Designing a minibinder against nitrilotriacetate monooxygenase component B

The target is component B of nitrilotriacetate monooxygenase from Cupriavidus, or possibly one domain of it. The binder is a helical protein of 72 residues.

Target sequence: MTDAREFRNALGRFATGVTIVTTRTPDGEPWGVTVNSFSSVSLEPRLVLWSLAKKSYSLEAFQKTGSFVIHVLAADQEHVSNRFARGAEGKFSGVPCTDGIDGSPVLSGCAAVFQCRNTHQYDGGDHIIFLGEVRHFDTSDRESLLFYKGNYARTANALTELSELIRTEYVAAT

Starting binder: MEREFFEESDDRLYQDLFSFLNELMRENPGLSEEELREEFLDFLYEIAPAAYWNKKLSRKAFEDVLRNVRAQ

The two are predicted to dock like this:
Amino acid sequence: MTDAREFRNALGRFATGVTIVTTRTPDGEPWGVTVNSFSSVSLEPRLVLWSLAKKSYSLEAFQKTGSFVIHVLAADQEHVSNRFARGAEGKFSGVPCTDGIDGSPVLSGCAAVFQCRNTHQYDGGDHIIFLGEVRHFDTSDRESLLFYKGNYARTANALTELSELIRTEYVAAT
Amino acid sequence: MEREFFEESDDRLYQDLFSFLNELMRENPGLSEEELREEFLDFLYEIAPAAYWNKKLSRKAFEDVLRNVRAQ
Repeated sequence: MTDAREFRNALGRFATGVTIVTTRTPDGEPWGVTVNSFSSVSLEPRLVLWSLAKKSYSLEAFQKTGSFVIHVLAADQEHVSNRFARGAEGKFSGVPCTDGIDGSPVLSGCAAVFQCRNTHQYDGGDHIIFLGEVRHFDTSDRESLLFYKGNYARTANALTELSELIRTEYVAAT
Repeated sequence: MEREFFEESDDRLYQDLFSFLNELMRENPGLSEEELREEFLDFLYEIAPAAYWNKKLSRKAFEDVLRNVRAQ
């Protein structure tokens, strides 16, 4: 579908972060999926949203749990992003994580983590929109992993600041 | 070889992508590689959009699956 490809390309012009959303089903099975659909909704109450394809392998797991954890990936976590892009049954082997407040996996090394109650689900065409109330959050000083036009990216500010520091030290030494 | 995206042979995504492309090629022997890629990527979007959006992953997925379908 040429029209659908053009629309997907237009959507790709909006730069995003990269997130992993995790849950644990009542039988104890951990699930995780890479998405770039995370958005803030409200500060009071603290609400966020994300969406998942209806044909995703993990859809049923996320629909039947009362909670999920959203991880904003750090710039050095491309490999984590790739791992969970597959809708990851069994992808937690060898992945450093702990159990969150509601038992969902919490991945280490992220730029931010939001532990959410699964409050509402809305039909979004070929996706389901999940609304979460943030019960707990953590942040770090790590730079976020970005995604733009089908590729991973990093902020220019971090590289610019380093370049200015090196230039300043070089000039001072001469 | 380029099976790095599908490091586990029992990968459910790989199995579904292989089955899809194999059947598409059997039912439509005249499709060009570009036409096959287009249909493959539309199917990938339906089941694993994150892999579809990532240009490197989607390219590797198509190339790996196509190679393996042709090699059977």

The target's site combines helix residues such as R5, R8, A85 and R86, strand residues such as T34, F147 and Y152, and loop residues such as K55, Y57, K91 and G150. At the start, the binder's first helix lies against target Y57 and R86, and its second forms salt bridges with target R5 and K55. Its short third helix meets target T34, A85 and F147, and its fourth begins beside target G150.

Nothing here is measured: every structure and outcome comes from a computer model. Mutations always refer to the binder, and each design is built on and compared with the baseline, the best design so far.

Design 1. F6M+D16M+D42A gives a much lower predicted affinity, and the model cannot place the binder reliably. Binder F6 and D42 only graze the target in the baseline, whereas D16, in the first helix, hydrogen-bonds to target Y57. Methionine is a poor substitute for that acceptor, which may contribute to the drop. The starting sequence remains the baseline.

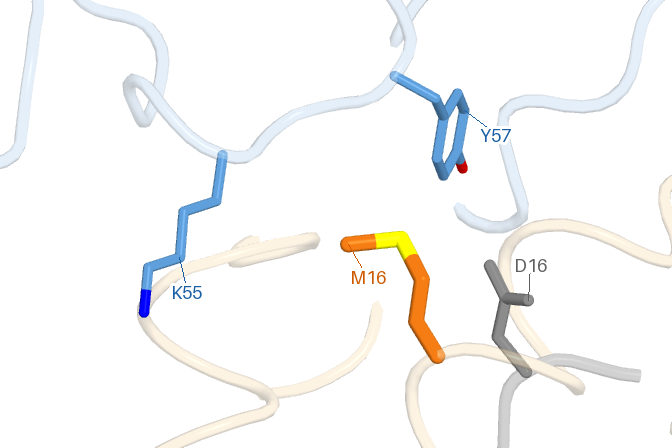
D16M beside target K55 and Y57, with the old side chain gray, the new one orange and target residues blue. Dashes in these pictures mark polar contacts in a single prediction; some don't hold up in repeat predictions, and the text doesn't count them.

Design 2. With E2K+E23R+E38Y, predicted affinity is higher. Binder positions 2 and 23 make no lasting contact before or after, while Y38 still rests against target R5 but gives up the salt bridge. Elsewhere, binder E7 gains salt bridges to target R83 and R86, S9 hydrogen-bonds to target K91, and D11 loses its bridge to target R86. The benefit may be indirect and cannot be assigned to one mutation. All three enter the baseline.

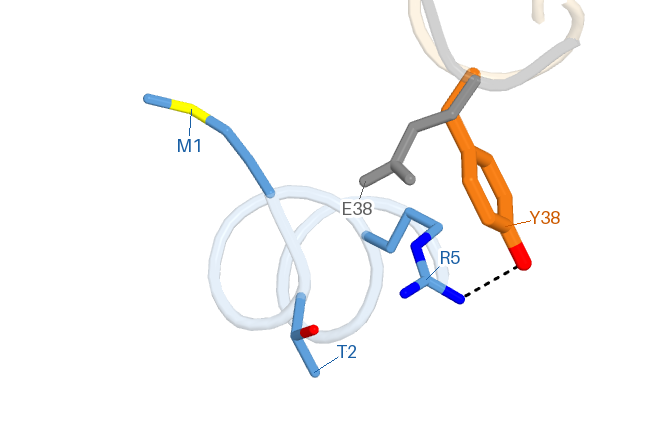
E38Y with target M1, T2 and R5.

Design 3. E27K+A50F+A51M leaves predicted affinity far lower, with no trustworthy bound structure. In the baseline, binder E27 has no regular partner, A50 sits against target T34 and A85, and A51 just brushes target A85. The design enlarges two third-helix side chains and reverses a charge outside the interface, and the contacts cannot tell us which matters. The baseline stays.

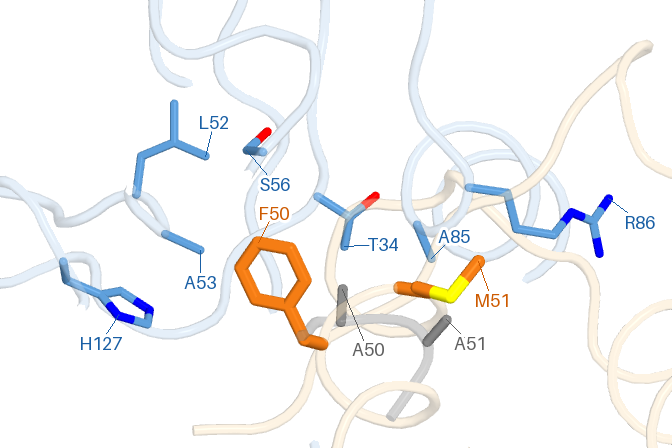
A50F+A51M laid onto the baseline's pose, near target T34, A53, A85, R86 and H127.

Design 4. For Y38F+A50V+K55E, predicted affinity is much lower. Binder F38 still leans on target R5, but V50 loses the alanine's contacts with target T34 and A85, perhaps because a β-branched side chain suits this helical position poorly. Binder K55 hydrogen-bonds to the backbone of target K149 and G150, whereas E55 hardly reaches G150. Salt bridges from binder E7 to target R86 and from binder R12 to target E89 also disappear. The mutations are dropped.

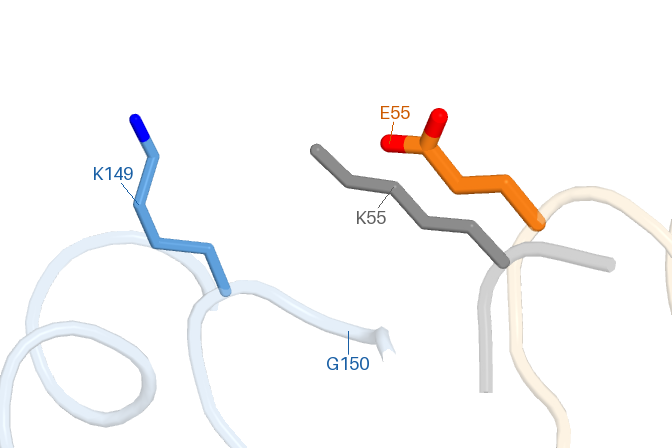
K55E beside target K149 and G150.

Design 5. D10Y+Y38Q+Y45H sends predicted affinity far lower, and the binder's position becomes uncertain. Binder D10, in the loop before the first helix, bridges target R86 and K91, which neutral tyrosine cannot do. The other mutations replace rings lying against target R5 and R8 with smaller, more polar groups. Any of these losses could contribute, and none of the mutations is kept.

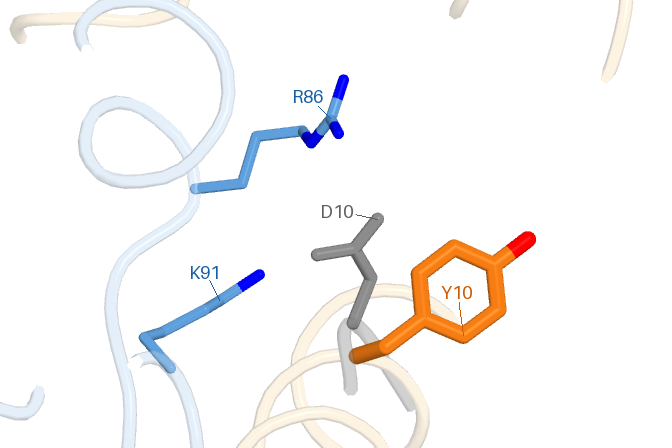
D10Y laid onto the baseline's pose, with target R86 and K91.

Design 6. L13F+E46W+A51S also has a much lower predicted affinity and no dependable binding mode. Binder L13 fits against target Y57 and R86, where a rigid ring may be harder to accommodate. Tryptophan removes the charge that pairs binder E46 with target K55, and serine adds polarity where A51 skims target A85. The baseline is unchanged.

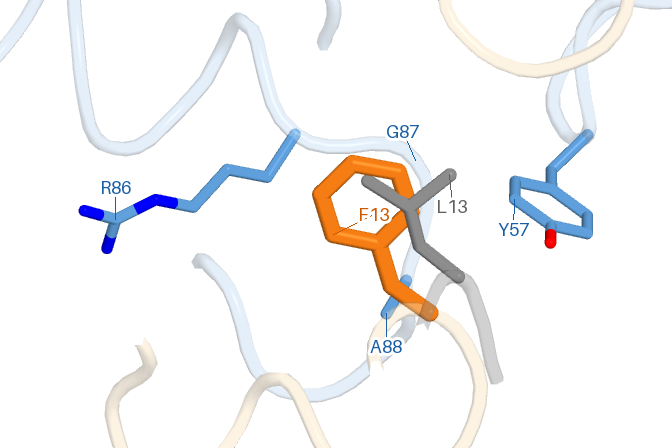
L13F among target Y57, R86, G87 and A88.

Design 7. Under E7F+R12N+P49N, predicted affinity is far lower and the model settles on no clear placement. In the baseline, binder E7 pairs with target R83 and R86, R12 lies along target Y57 and pairs with E89, and P49 touches target A53. Both charges are removed, along with a proline that may help shape the start of the third helix. The design is set aside.

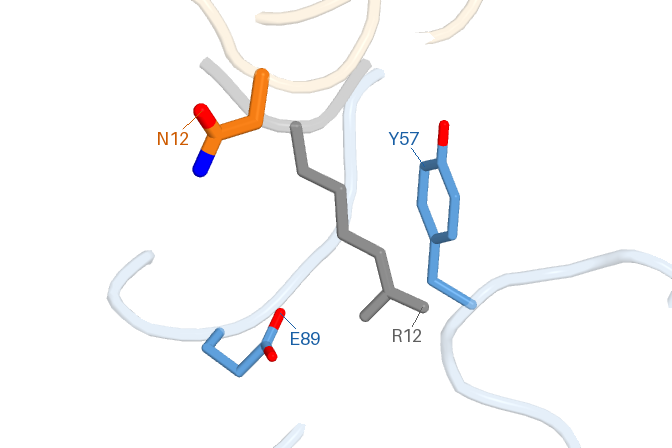
R12N laid onto the baseline's pose, with target Y57 and E89.

Design 8. R12V+Y45I+N54K brings a much lower predicted affinity, again without a reliable complex. Valine lacks the reach that binder R12 uses along target Y57, and isoleucine lacks the flat face that Y45 offers target R8. Binder N54, in a short loop, touches target F147 and hydrogen-bonds to Y152, an arrangement a long, charged lysine probably cannot copy. The baseline holds.

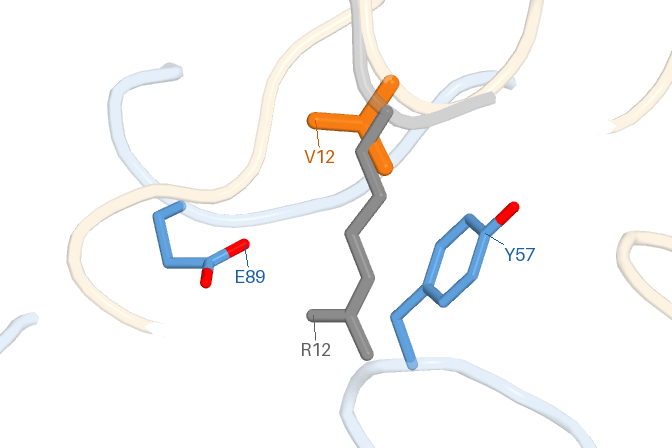
R12V laid onto the baseline's pose, with target Y57 and E89.

Design 9. With I47V+A48K+L57M, predicted affinity is far lower and the binding mode is unresolved. Binder I47 and A48 contact the target only lightly, around Y57 and A85 respectively, while binder L57 rests on target N82. Lysine at 48 could crowd the target or be repelled by its R86, but the baseline contacts offer no firm explanation. Nothing is carried forward.

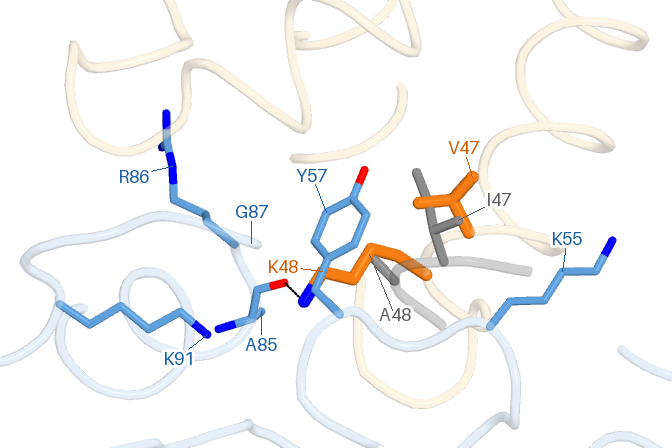
I47V+A48K near target K55, Y57, A85, R86 and K91.

Design 10. Y38E+A50F+A51M yields a higher predicted affinity and becomes the baseline. Binder E38 restores the salt bridge to target R5. Where alanine reaches only target T34 and A85, binder F50 also meets V18, N36, F147 and Y152, apparently filling a largely hydrophobic pocket. Binder M51 settles against target A85 and R86, and Y45 gains a hydrogen bond to target D126, although E7 loses its bridges. Design 3 carries the same F50 and M51, so its different outcome must involve its K27, its Y38 or both.

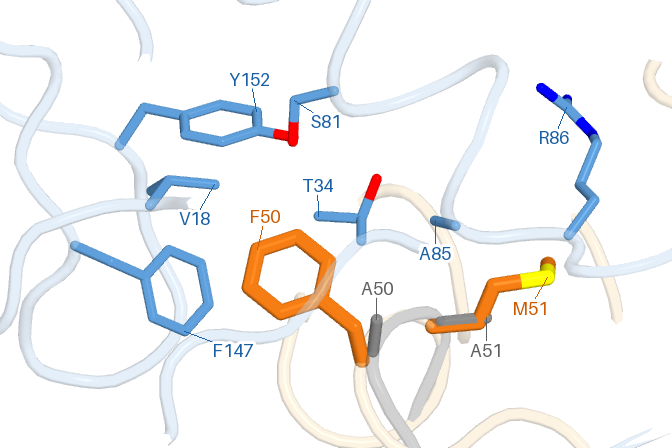
A50F+A51M with target V18, T34, A85, R86, F147 and Y152.

Design 11. For R12A+D16E+E46I, predicted affinity comes out much lower. Binder E16 keeps the hydrogen bond to target Y57. A12 bonds to that tyrosine through its backbone but loses the arginine's packing and its bridge to target E89. Binder I46 touches target K55 without pairing with its charge, and Y45 moves from target D126 and H127 to R8. The lost salt bridges may contribute, despite a new one between binder D42 and target R5. Design 10 remains the baseline.

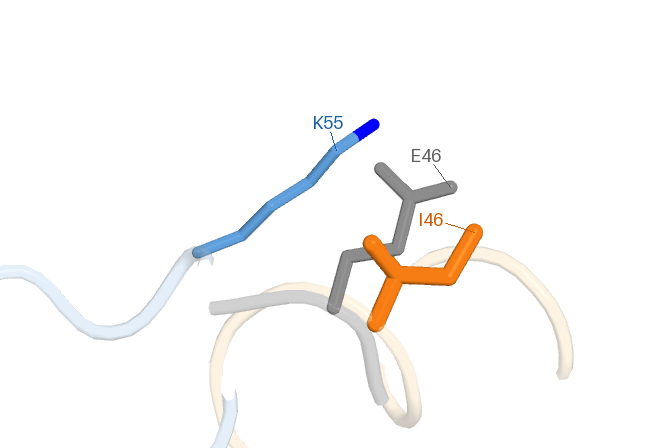
E46I next to target K55.

Design 12. E34R+E38Y makes predicted affinity far lower and leaves the binder without a credible position. Both glutamates lie on the binder's second helix and form salt bridges with target R5. This design removes both and puts a positive charge near that arginine, so repulsion is a plausible cause. Y38 is tolerated in design 2, which points toward E34R or the combination. Neither mutation is kept.

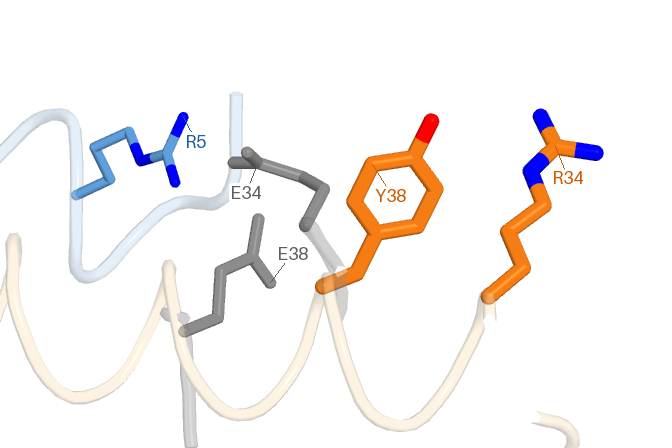
E34R+E38Y laid onto the baseline's pose, with target R5.

Design 13. Predicted affinity is higher with Y52S+D64E. Binder Y52 packs and hydrogen-bonds with target R8, whereas S52 makes no persistent contact, and position 64 stays clear of the target throughout. Binder I47 now lies against target Y57, while R12 loses its bridge to target E89 and Y45 leaves target D126. A smaller residue at 52 may let the binder settle differently, but the contacts do not readily explain the gain. Both mutations join the baseline.

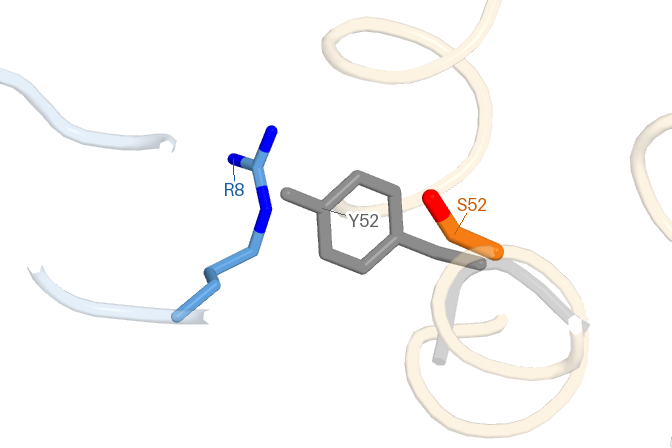
Y52S beside target R8.

Design 14. E7D+E46I+K55F gives a lower predicted affinity. Binder D7, shorter than glutamate, no longer reaches target R83, and I46 again lacks the salt bridge to target K55. Binder F55 preserves the packing and backbone hydrogen bond with target G150 but loses the bond to the backbone of K149. Each mutation removes a polar contact, so the cost may be shared. The baseline stays.

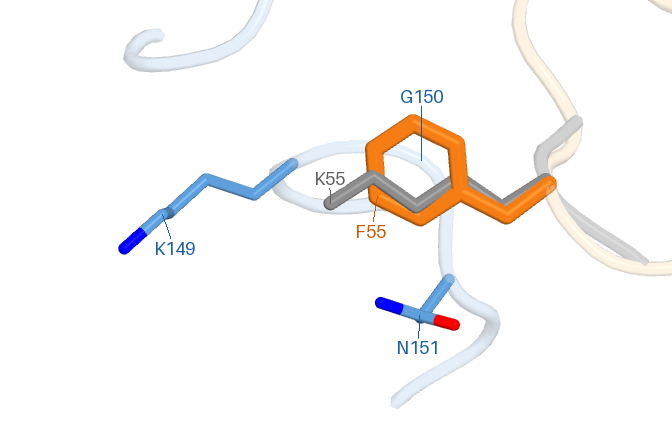
K55F with target K149, G150 and N151.

Design 15. With D10Y+E46I, predicted affinity is lower as well. Binder Y10 makes no stable contact where aspartate bridges target R86 and K91, and neighboring S9 loses its hydrogen bond to K91. Binder I46 keeps only its packing on target K55. A new bridge from binder D42 to target R5 apparently does not make up for removing two acids from this basic surface. Both mutations are discarded.

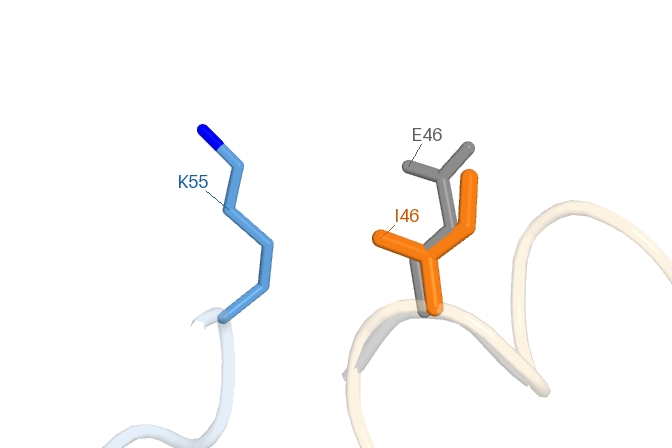
E46I against target K55.

Design 16. R12P+L13E+F50A results in a much lower predicted affinity. Binder P12 and E13 still contact target Y57, and E13 adds a hydrogen bond to the backbone of target G87. However, binder S9 lets go of target K91 and D10 of target R86, possibly because proline shifts the start of the first helix. Binder A50 touches only target T34 and A85, vacating most of the pocket. The baseline is retained.

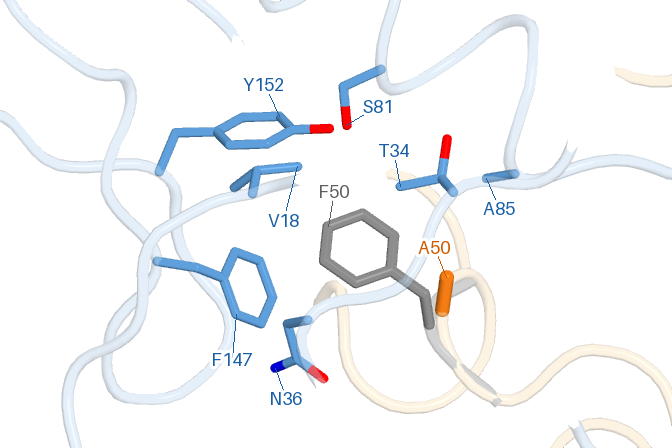
F50A among target V18, T34, N36, A85, F147 and Y152.

Design 17. R12K+F43K+F50A has a lower predicted affinity and is not kept. Binder K12 lies against target Y57 as arginine does, and position 43 has no lasting target contact either way. The clear interface loss is at binder position 50, which gives up target V18, N36, F147 and Y152. That supports a role for the ring, though lysine at 43 might also disturb the binder's own fold.

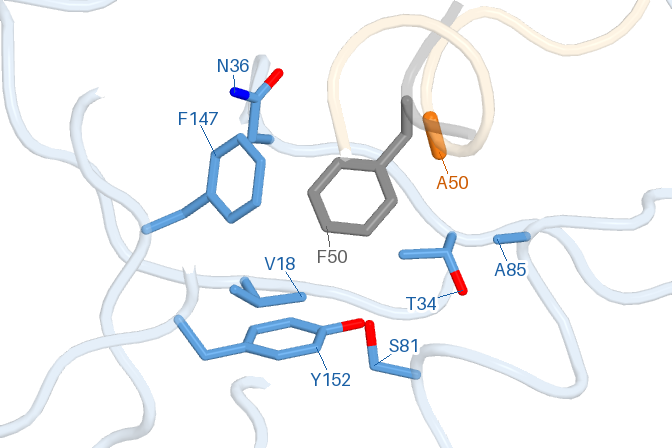
F50A with target V18, T34, N36, F147 and Y152.

The best design overall is design 13, which differs from the start by E2K+E23R+A50F+A51M+Y52S+D64E. Its predicted affinity is far higher than the starting binder's, and its interface is modelled with confidence.

Final binder: MKREFFEESDDRLYQDLFSFLNRLMRENPGLSEEELREEFLDFLYEIAPFMSWNKKLSRKAFEEVLRNVRAQ

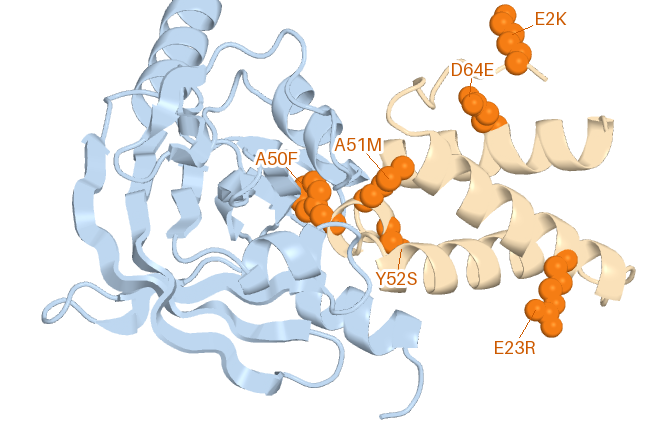
The final complex, with the target pale blue, the binder pale orange and side chains that differ from the start as orange spheres.

The predictions favor a binder that fills the target's hydrophobic pocket and meets the surrounding positive charges with acids. At the center, they favor an aromatic ring at binder position 50, against target V18, T34, F147 and Y152, with methionine at 51 on target A85 and R86. Binder W53, never varied, covers target R8, L11 and F147. Next to it, N54 hydrogen-bonds to target Y152, and binder K55 to the backbone of target K149 and G150.

Around the edge, the favored acids are binder E7 for target R83, D10 for R86 and K91, E38 for R5, D42 for R8 and E46 for target K55. Target Y57 takes packing from binder R12, L13 and I47, plus a hydrogen bond from D16. A small serine suffices at binder position 52.

The predictions argue against alanine or valine at binder position 50, hydrophobic replacements for the acids at 10 and 46, glutamate at 55, and positive charge facing target R5. Because every design changes several residues at once, these preferences are inferences from combinations.